# Nanobody swaps against the RQC P-site tRNA stabilizing factor

The target is the bacterial RQC P-site tRNA stabilizing factor.

Target sequence: MRIDKYLKLTRIIKRRTIAQEACDQGRVSINDKVAKASTNVNMGDIIQIQFGEKLLKYEVLDIKEHVKKEDTESLYRML

Starting nanobody, numbered sequentially along the chain: EVQLVESGGGVVQPGGSLRLSCAASGFTFGDDTMSWVRQAPGKGPEWVSSILESHDITLYADSVKGRFTISRDNSKNTLYLQMNSLRPEDTALYYCARDRLFGEPPGFDVSSQGTLVTVSS

This is the structural model for those sequences.
């Protein structure tokens, strides 16, 4: 699954266009490597998002094509 | 029309408290990241606090952590900043913004005009 889709689907970044822009600006990394919007996410990956001076970290716990809004938090663990 | 209107600024003594409010209109604000930013006289903007769109996770600048609390009431479309144990260095123009998840001014697509907070004896 593309990281821009994963971020939207998990509601970490609710708008796919904003997830794409964050990737294009180099704010998103997977396993310490800057990711493109098209980069694939794998189980157990560590997603990092630069938010100003804060670095947000999320562990990928599950990857599903369809998930209910109330179940989206179960797909990842914020570190 | 998307608007943010802040209130609650004023003059307060060191150690005092203030609560800032930011009323939103024209969007469903519970689905967006919201930030508080301040600008002291002669300085650039300083990020203060955010409440993230991802499950209302709250973040704070180190300079305010433990003294300030961000919250929101989605039924009133209102963002709050509770400021306790205020210090003279907290004196600034405070404004709220809708944040495209960057935590800095280039990521703000809507900002309020600001309310002045003055902390002095």
């Amino acid at each position: 699954m593309r990281i821009d889709k994963y971020l939207k689907l998990t509601r970490i970044i609710k708008r796919r266009t904003i997830a794409q822009e964050a990737c294009d600006q180099g704010r998103v990394s997977i396993n310490d490597k800057v990711a493109k919007a098209s980069t694939n996410v794998n189980m157990g990956d560590i997603i990092q998002i630069q938010f100003g001076e804060k670095l947000l970290k999320y562990e990928v716990l599950d990857i599903k094509e369809h998930v209910k809004k109330e179940d989206t938090e179960s797909l990842y663990r914020m570190l | 029309e998307v608007q943010l209107v802040e209130s609650g600024g004023g003059v307060v003594q060191p150690g005092g408290s203030l609560r800032l409010s930011c009323a939103a209109s024209g969007f469903t604000f519970g689905d967006d990241t919201m930030s508080w930013v301040r600008q002291a006289p002669g300085k650039g903007p300083e990020w203060v606090s955010s409440i993230l769109e991802s499950h209302d996770i709250t973040l704070y600048a180190d300079s305010v952590k433990g003294r300030f609390t961000i919250s929101r009431d989605n039924s009133k479309n209102t963002l709050y900043l509770q400021m306790n144990s205020l210090r003279p260095e907290d004196t600034a123009l405070y404004y709220c913004a809708r944040d495209r998840l960057f935590g800095e001014p280039p990521g703000f697509d809507v900002s309020s005009q600001g309310t002045l907070v003055t902390v002095s004896s």

All structures and binding outcomes here come from computation, not measurement.

## 1. D99Y, G103L

The predicted outcome of D99Y with G103L is a large loss in target engagement. In the starting design, binder D99 rests against target F51, while G103 only grazes target F51 and G52. The variant has no reliable bound pose. Both swaps add bulk near F51, so crowding is a plausible cause. The starting design remains the reference.

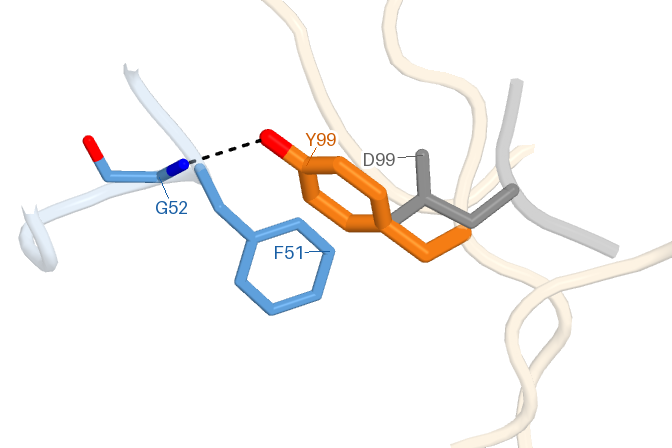
D99Y beside target F51 and G52, with the old side chain gray, the new one orange and target residues blue. In every panel, a dashed line is a polar contact in that particular model; some don't hold up in repeat predictions, and the text doesn't count them.

## 2. S50Y, H55Q

Variant S50Y/H55Q gives a steep drop in predicted affinity. Binder S50 lies against target F51, and H55 contacts target E73 and hydrogen-bonds to Y76. The variant cannot be placed with confidence. Tyrosine may be too large for the space serine occupies, though losing the histidine ring could also matter. Neither swap is kept.

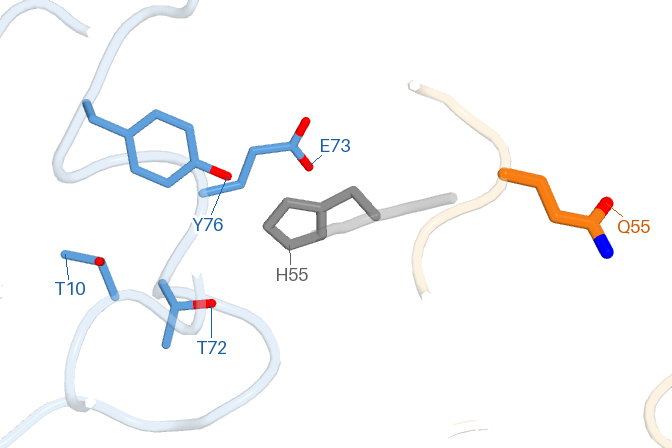
H55Q laid onto the reference pose, with target T10, T72, E73 and Y76.

## 3. L59Y, D99K, F102N

The L59Y/D99K/F102N variant is expected to bind the target far worse. In the reference, L59 and D99 both touch target F51, and L59 also reaches target L56. Binder F102 lies along target E21, Q25 and R27, its backbone hydrogen-bonded to that of G52. No dependable pose emerges to show which disruption matters most, and the reference stands.

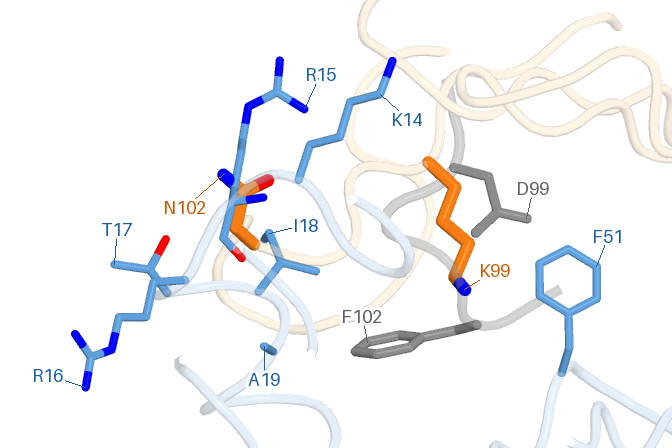
F102N and D99K laid onto the reference pose, with target K14 through A19 and F51.

## 4. S35Y, L59I, L101K

Placing S35Y, L59I and L101K in the binder greatly weakens predicted binding. Originally, S35 just brushes target F51, L59 covers F51 and L56, and L101 meets target I13 and F51. The variant's placement is uncertain. Burying a charged lysine among nonpolar residues is probably costly, but the other swaps may contribute. All are dropped.

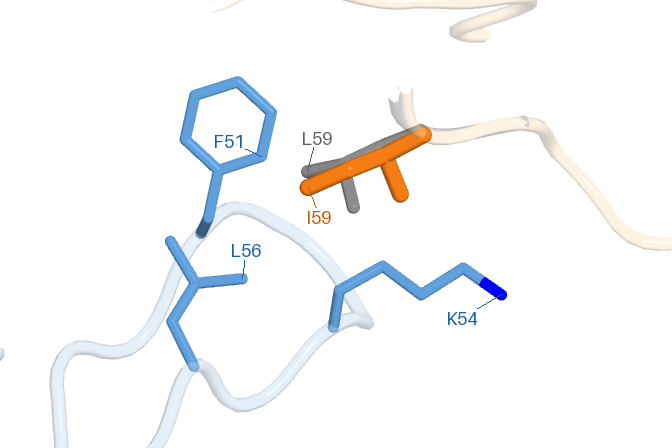
L59I laid onto the reference pose, with target F51, K54 and L56.

## 5. G30S, H55R, L101F

The computed outcome of G30S, H55R and L101F is a large improvement in engagement. Binder F101 keeps leucine's contacts with target I13 and F51 and extends to I49 and L56, suggesting that the ring fills this hydrophobic patch more completely. R55 trades histidine's contacts with target Y76 for a salt bridge to E73. S30, like the glycine before it, only skims target K14, and binder E104 gains contact with target G52.

Better packing and charge pairing are both plausible contributors, but this round does not separate them. The variant becomes the reference.

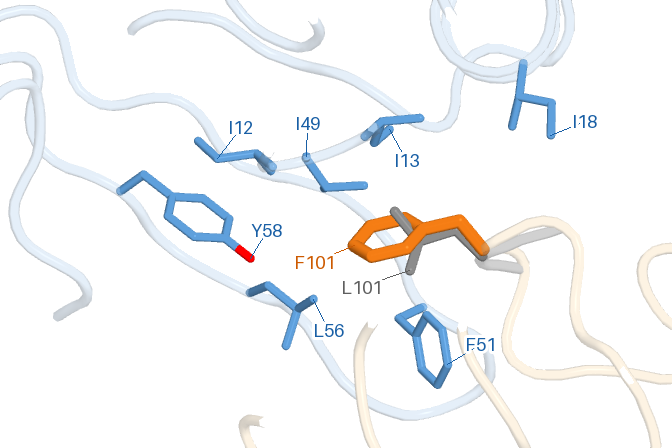
L101F among target I12, I13, I18, I49, F51, L56 and Y58.

## 6. L52Q, E104D

Variant L52Q/E104D shows a large loss of predicted affinity. Binder L52 sits against target F51, whereas Q52 leaves that ring and scarcely reaches target L56. D104 preserves the salt bridge to target R27 and the contact with G52. Elsewhere, binder E53 loses a backbone hydrogen bond to target K14 and S54 leaves target I12, although binder R55 and F102 gain contacts. Lost nonpolar packing at position 52 seems the likelier cause. The reference is unchanged.

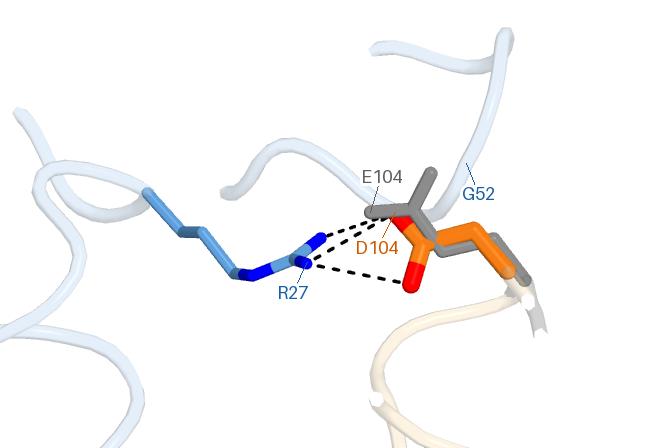
E104D with target R27 and G52.

## 7. E53W, F101V

The E53W/F101V variant is modelled to bind much worse. Binder V101 retains target F51 but no longer reaches I13, I49 or L56. W53 hydrogen-bonds to the target backbone at R11 and I12, replacing glutamate's bonds to K14. Nearby salt bridges also rearrange: binder D31 loses target K14, and D32 switches from target R15 to K14. An underfilled hydrophobic patch and a disturbed loop contact could each hurt. Both swaps are discarded.

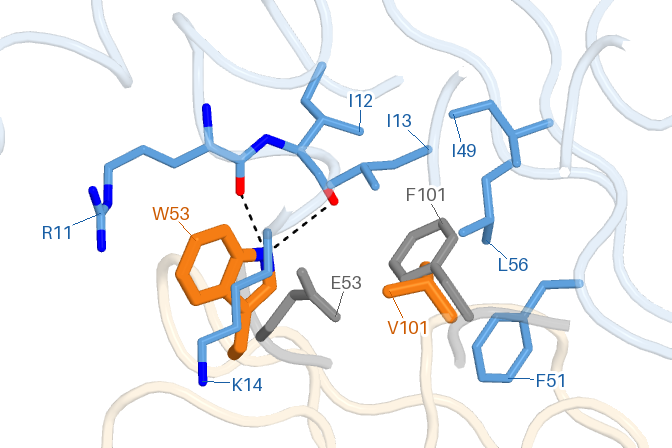
F101V and E53W with target R11 through K14, I49, F51 and L56.

## 8. D32Y, I57E

Introducing D32Y and I57E into the binder strengthens predicted binding. Y32 lies against target R15 where aspartate formed a salt bridge, and E57 touches target M78 just as isoleucine did. Aromatic rings can pair favorably with arginine's flat, charged end, while glutamate has carbon atoms available for packing. The contacts do not reveal which swap supplies the gain. Both enter the reference.

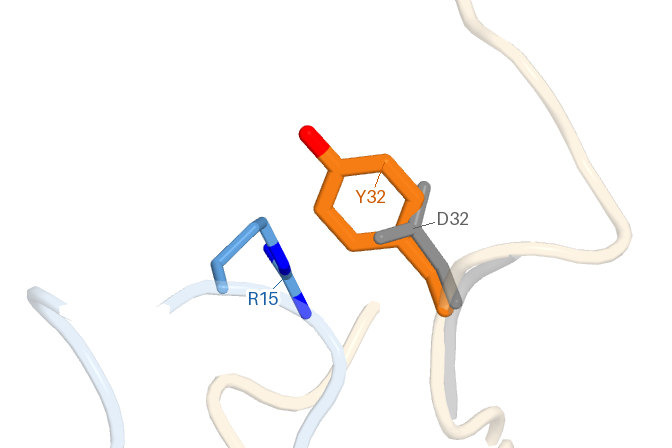
D32Y beside target R15.

## 9. D31N, Y32S, R100K

The predicted outcome of D31N, Y32S and R100K is essentially no change in engagement. Binder N31 still touches target K14 but lacks the salt bridge, and S32 has no steady partner. K100 reproduces arginine's packing against target I18 and its salt bridge to E21. Positions 31 and 32 appear fairly forgiving, unless opposing effects cancel. The reference is retained.

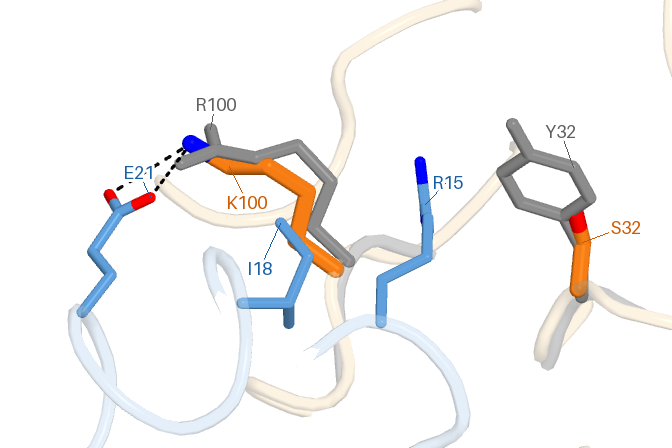
R100K and Y32S with target R15, I18 and E21.

## 10. S50E, R55L, R100T

Variant S50E/R55L/R100T brings a sharp fall in computed affinity. In the reference, binder R55 and R100 form salt bridges with target E73 and E21, respectively, and R55 also hydrogen-bonds to target Y76. The swaps remove both positive charges and put an acid at position 50, next to target F51. Any of these could explain the absence of a trustworthy pose, and none is kept.

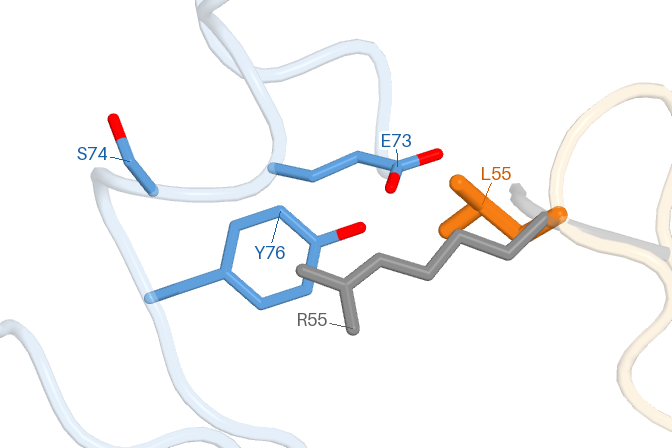
R55L laid onto the reference pose, with target E73, S74 and Y76.

## 11. R100V

With R100V alone, the binder is predicted to hold the target far more weakly. Arginine runs past target I18 and pairs with E21, whereas the valine variant finds no convincing pose. Since lysine is tolerated in round 9, this position probably needs a long, positively charged side chain. The reference keeps R100.

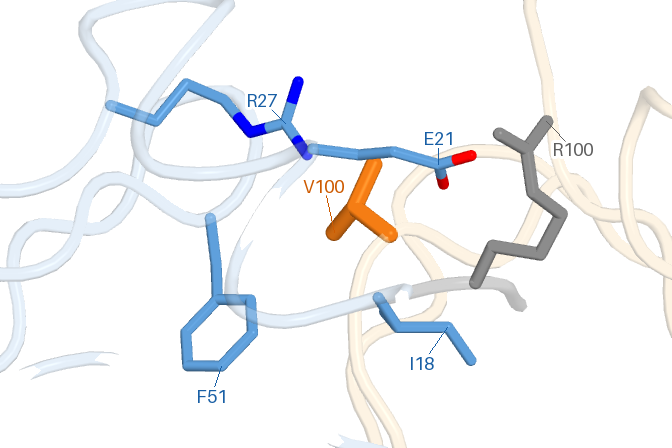
R100V with target I18, E21, R27 and F51.

## 12. Y32T, L52R, R55K

Together, Y32T, L52R and R55K severely weaken modelled binding. The reference residues contact target R15, F51 and the E73/Y76 pair, respectively; the variant cannot be positioned reliably. A charge beside F51 is a reasonable suspect, consistent with the polar swap at position 52 in round 6. Lysine also offers less hydrogen bonding than arginine at position 55. The reference stands.

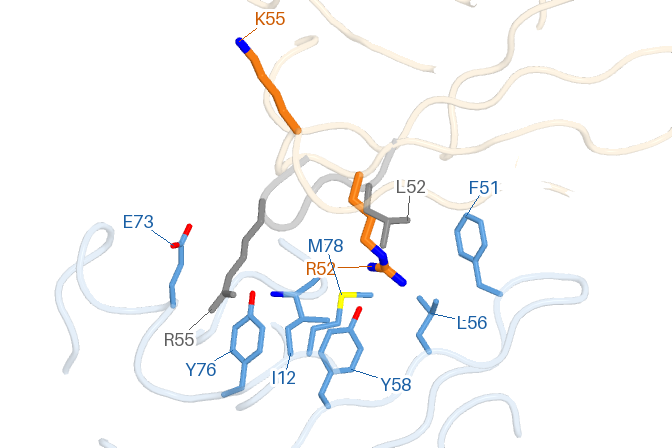
L52R and R55K laid onto the reference pose, with target I12, F51, L56, Y58, E73, Y76 and M78.

## 13. T33L

The outcome of T33L is a large loss in predicted engagement. Leucine still touches target F51, as threonine does, but its neighbors suffer. Binder L52 loses F51, W47 loses target E53, and the binder's own E53 loses a backbone hydrogen bond to target K14. The larger side chain seems to wedge apart a closely fitted surface, despite being more hydrophobic. T33 stays.

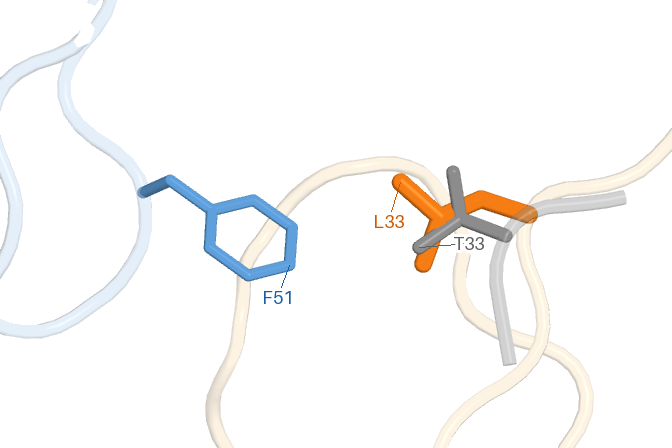
T33L beside target F51.

## 14. S30G, L59D, F102E

Variant S30G/L59D/F102E has far lower predicted affinity. In the reference, the S30 backbone hydrogen-bonds to target K14, L59 covers target F51 and L56, and F102 rests on target Q25 and R27. No credible pose forms after the swaps. Exchanging nonpolar packing residues for acids likely makes this surface harder to bury, even with target R27 nearby. The variant is set aside.

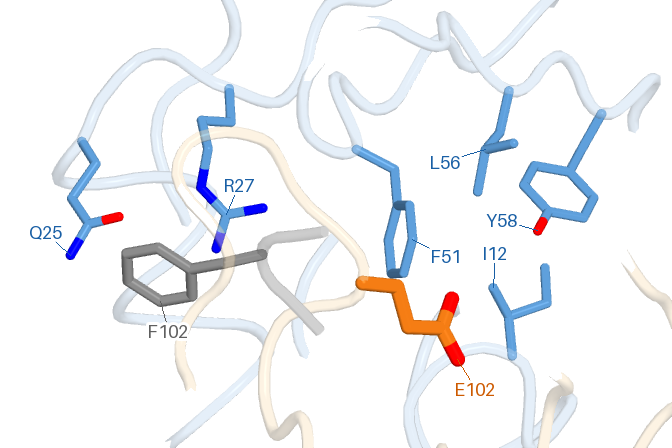
F102E laid onto the reference pose, with target I12, Q25, R27, F51, L56 and Y58.

## 15. Y32N, R55H, F101G

The Y32N/R55H/F101G variant is expected to bind worse. Binder N32 loses target R15. H55 hydrogen-bonds to target T72 and Y76 but lacks the E73 salt bridge. G101 only grazes target F51, leaving I13, I49 and L56 without the ring's contact. The decline is milder than in round 7 despite removal of the whole side chain at 101, which the contacts do not readily explain. Nothing carries forward.

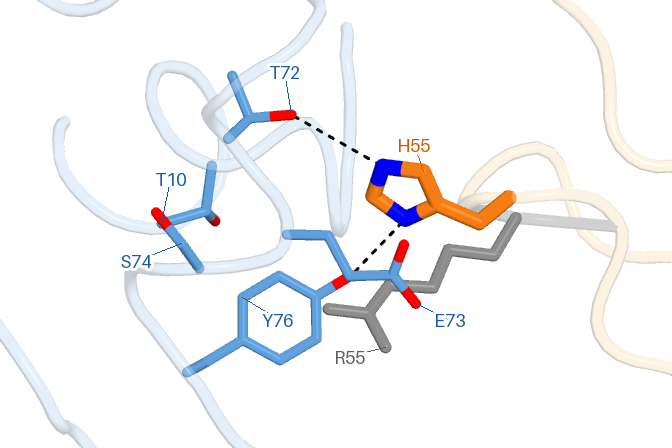
R55H with target T10, T72, E73, S74 and Y76.

## 16. S54T

S54T in the binder strengthens predicted binding. Threonine keeps serine's contact with target I12 and adds a hydrogen bond to that residue's backbone. Its methyl group may help hold the hydroxyl in a useful orientation. Binder R55 also gains contact with target M78, and D99 with target F51, while binder E53 gives up a backbone hydrogen bond to target K14. This single swap joins the reference.

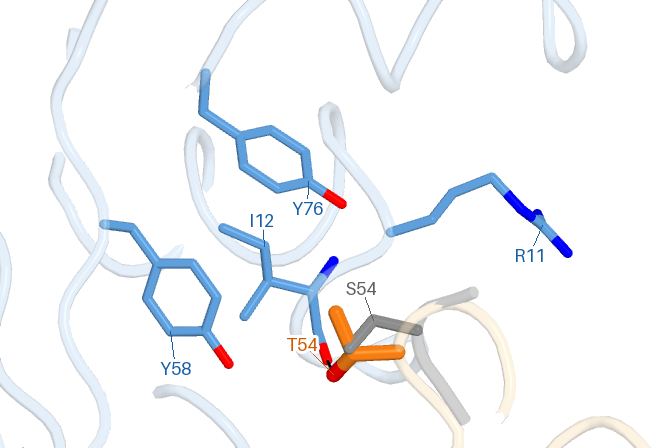
S54T with target R11, I12, Y58 and Y76.

## 17. F102P

The computed outcome of F102P is a major loss of engagement. Binder F102 spreads across target E21, Q25 and R27 and makes a backbone hydrogen bond with G52. The proline variant has no well-defined pose. Proline removes the aromatic surface, lacks a backbone NH and restricts loop shape, any of which could be responsible. F102 stays.

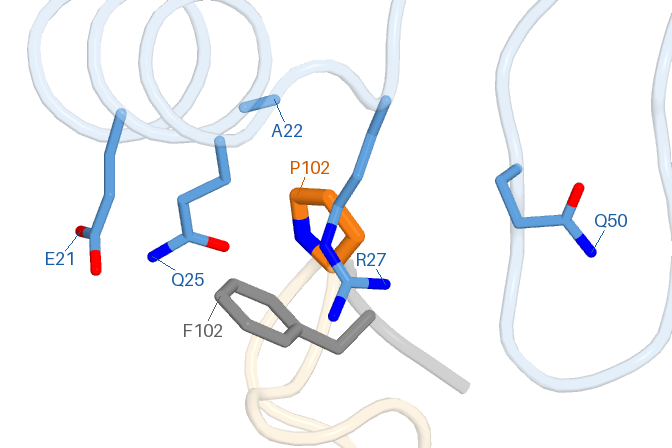
F102P with target E21, A22, Q25, R27 and Q50.

## 18. Y32D, T54A, F101G

Variant Y32D/T54A/F101G suffers a large drop in predicted affinity. Binder A54 loses the hydrogen bond to target I12, and G101 gives up nearly all the ring's packing. D32 pairs with target K14 instead of contacting R15. Binder R55 gains hydrogen bonds but loses its salt bridge to target E73, while F102 leaves target Q25 and E104 leaves G52. The damage appears spread across the interface, and the reference is kept.

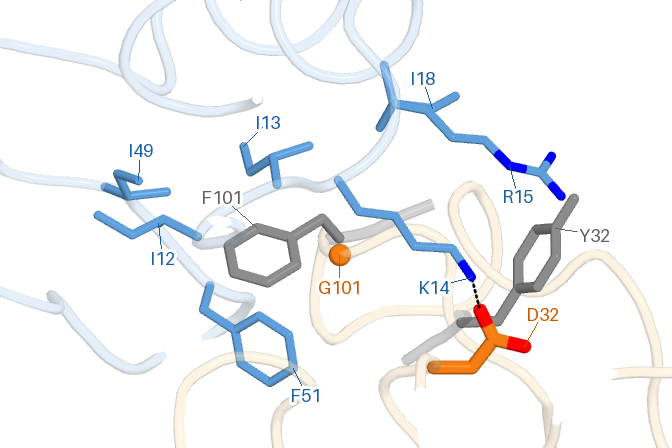
F101G and Y32D with target I12 through R15, I18, I49 and F51.

## 19. S30Q, T54Y

The S30Q/T54Y variant is predicted to bind far worse. Binder Q30 loses serine's backbone hydrogen bond to target K14, although binder E53 regains one. Y54 leaves target I12 to touch R11 and E73 and hydrogen-bond to T72, and binder R55 loses target M78. Tyrosine probably cannot fit where threonine sits, though S30Q may share the blame. Neither is adopted.

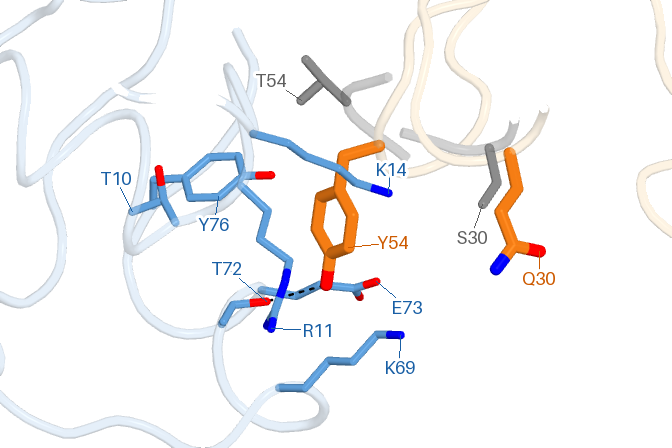
T54Y and S30Q with target T10, R11, K14, K69, T72, E73 and Y76.

## The resulting design

The best design comes from round 16 and carries G30S, D32Y, S54T, H55R, I57E and L101F. It has a confidently modelled interface and is predicted to bind far better than the start.

Final sequence: EVQLVESGGGVVQPGGSLRLSCAASGFTFSDYTMSWVRQAPGKGPEWVSSILETRDETLYADSVKGRFTISRDNSKNTLYLQMNSLRPEDTALYYCARDRFFGEPPGFDVSSQGTLVTVSS

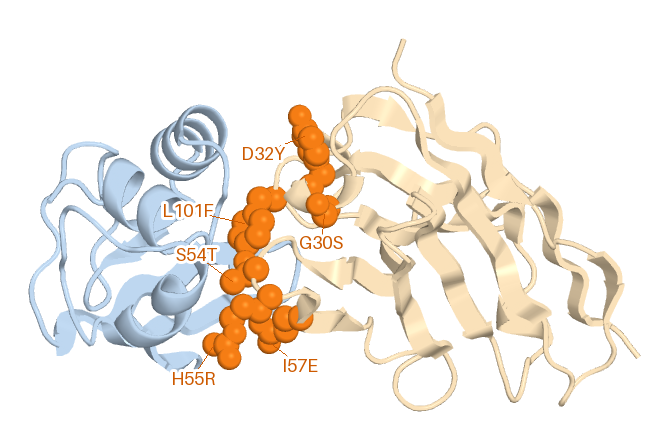
The final complex, with the target pale blue, the binder pale orange and side chains that differ from the start as orange spheres.

## What this target wants from a binder

The predictions favor a close fit around target F51, supplied by binder T33, W47, S50, L52, L59, D99 and F101. Phenylalanine at 101 extends that contact across target I13, I49 and L56. Leucines are favored at 52 and 59, and phenylalanine at 102 beside target E21, Q25 and R27.

Around this core, the predictions favor long, positive side chains facing target acids: arginine or lysine at 100 for E21, and arginine at 55 for E73. Position 54 prefers threonine, a compact hydrogen-bond partner for the target's I12 backbone. Positions 31, 32 and 57 look more tolerant.

The changes to avoid, on these predictions, are added bulk at 33, 50, 54 or 99, polar or charged replacements at 52, 59 and 101, a small residue at 101, a short neutral one at 100, and proline at 102. The evidence is clearest at 33, 54, 100 and 102, where single swaps are tested; the remaining preferences are inferred from swaps made together.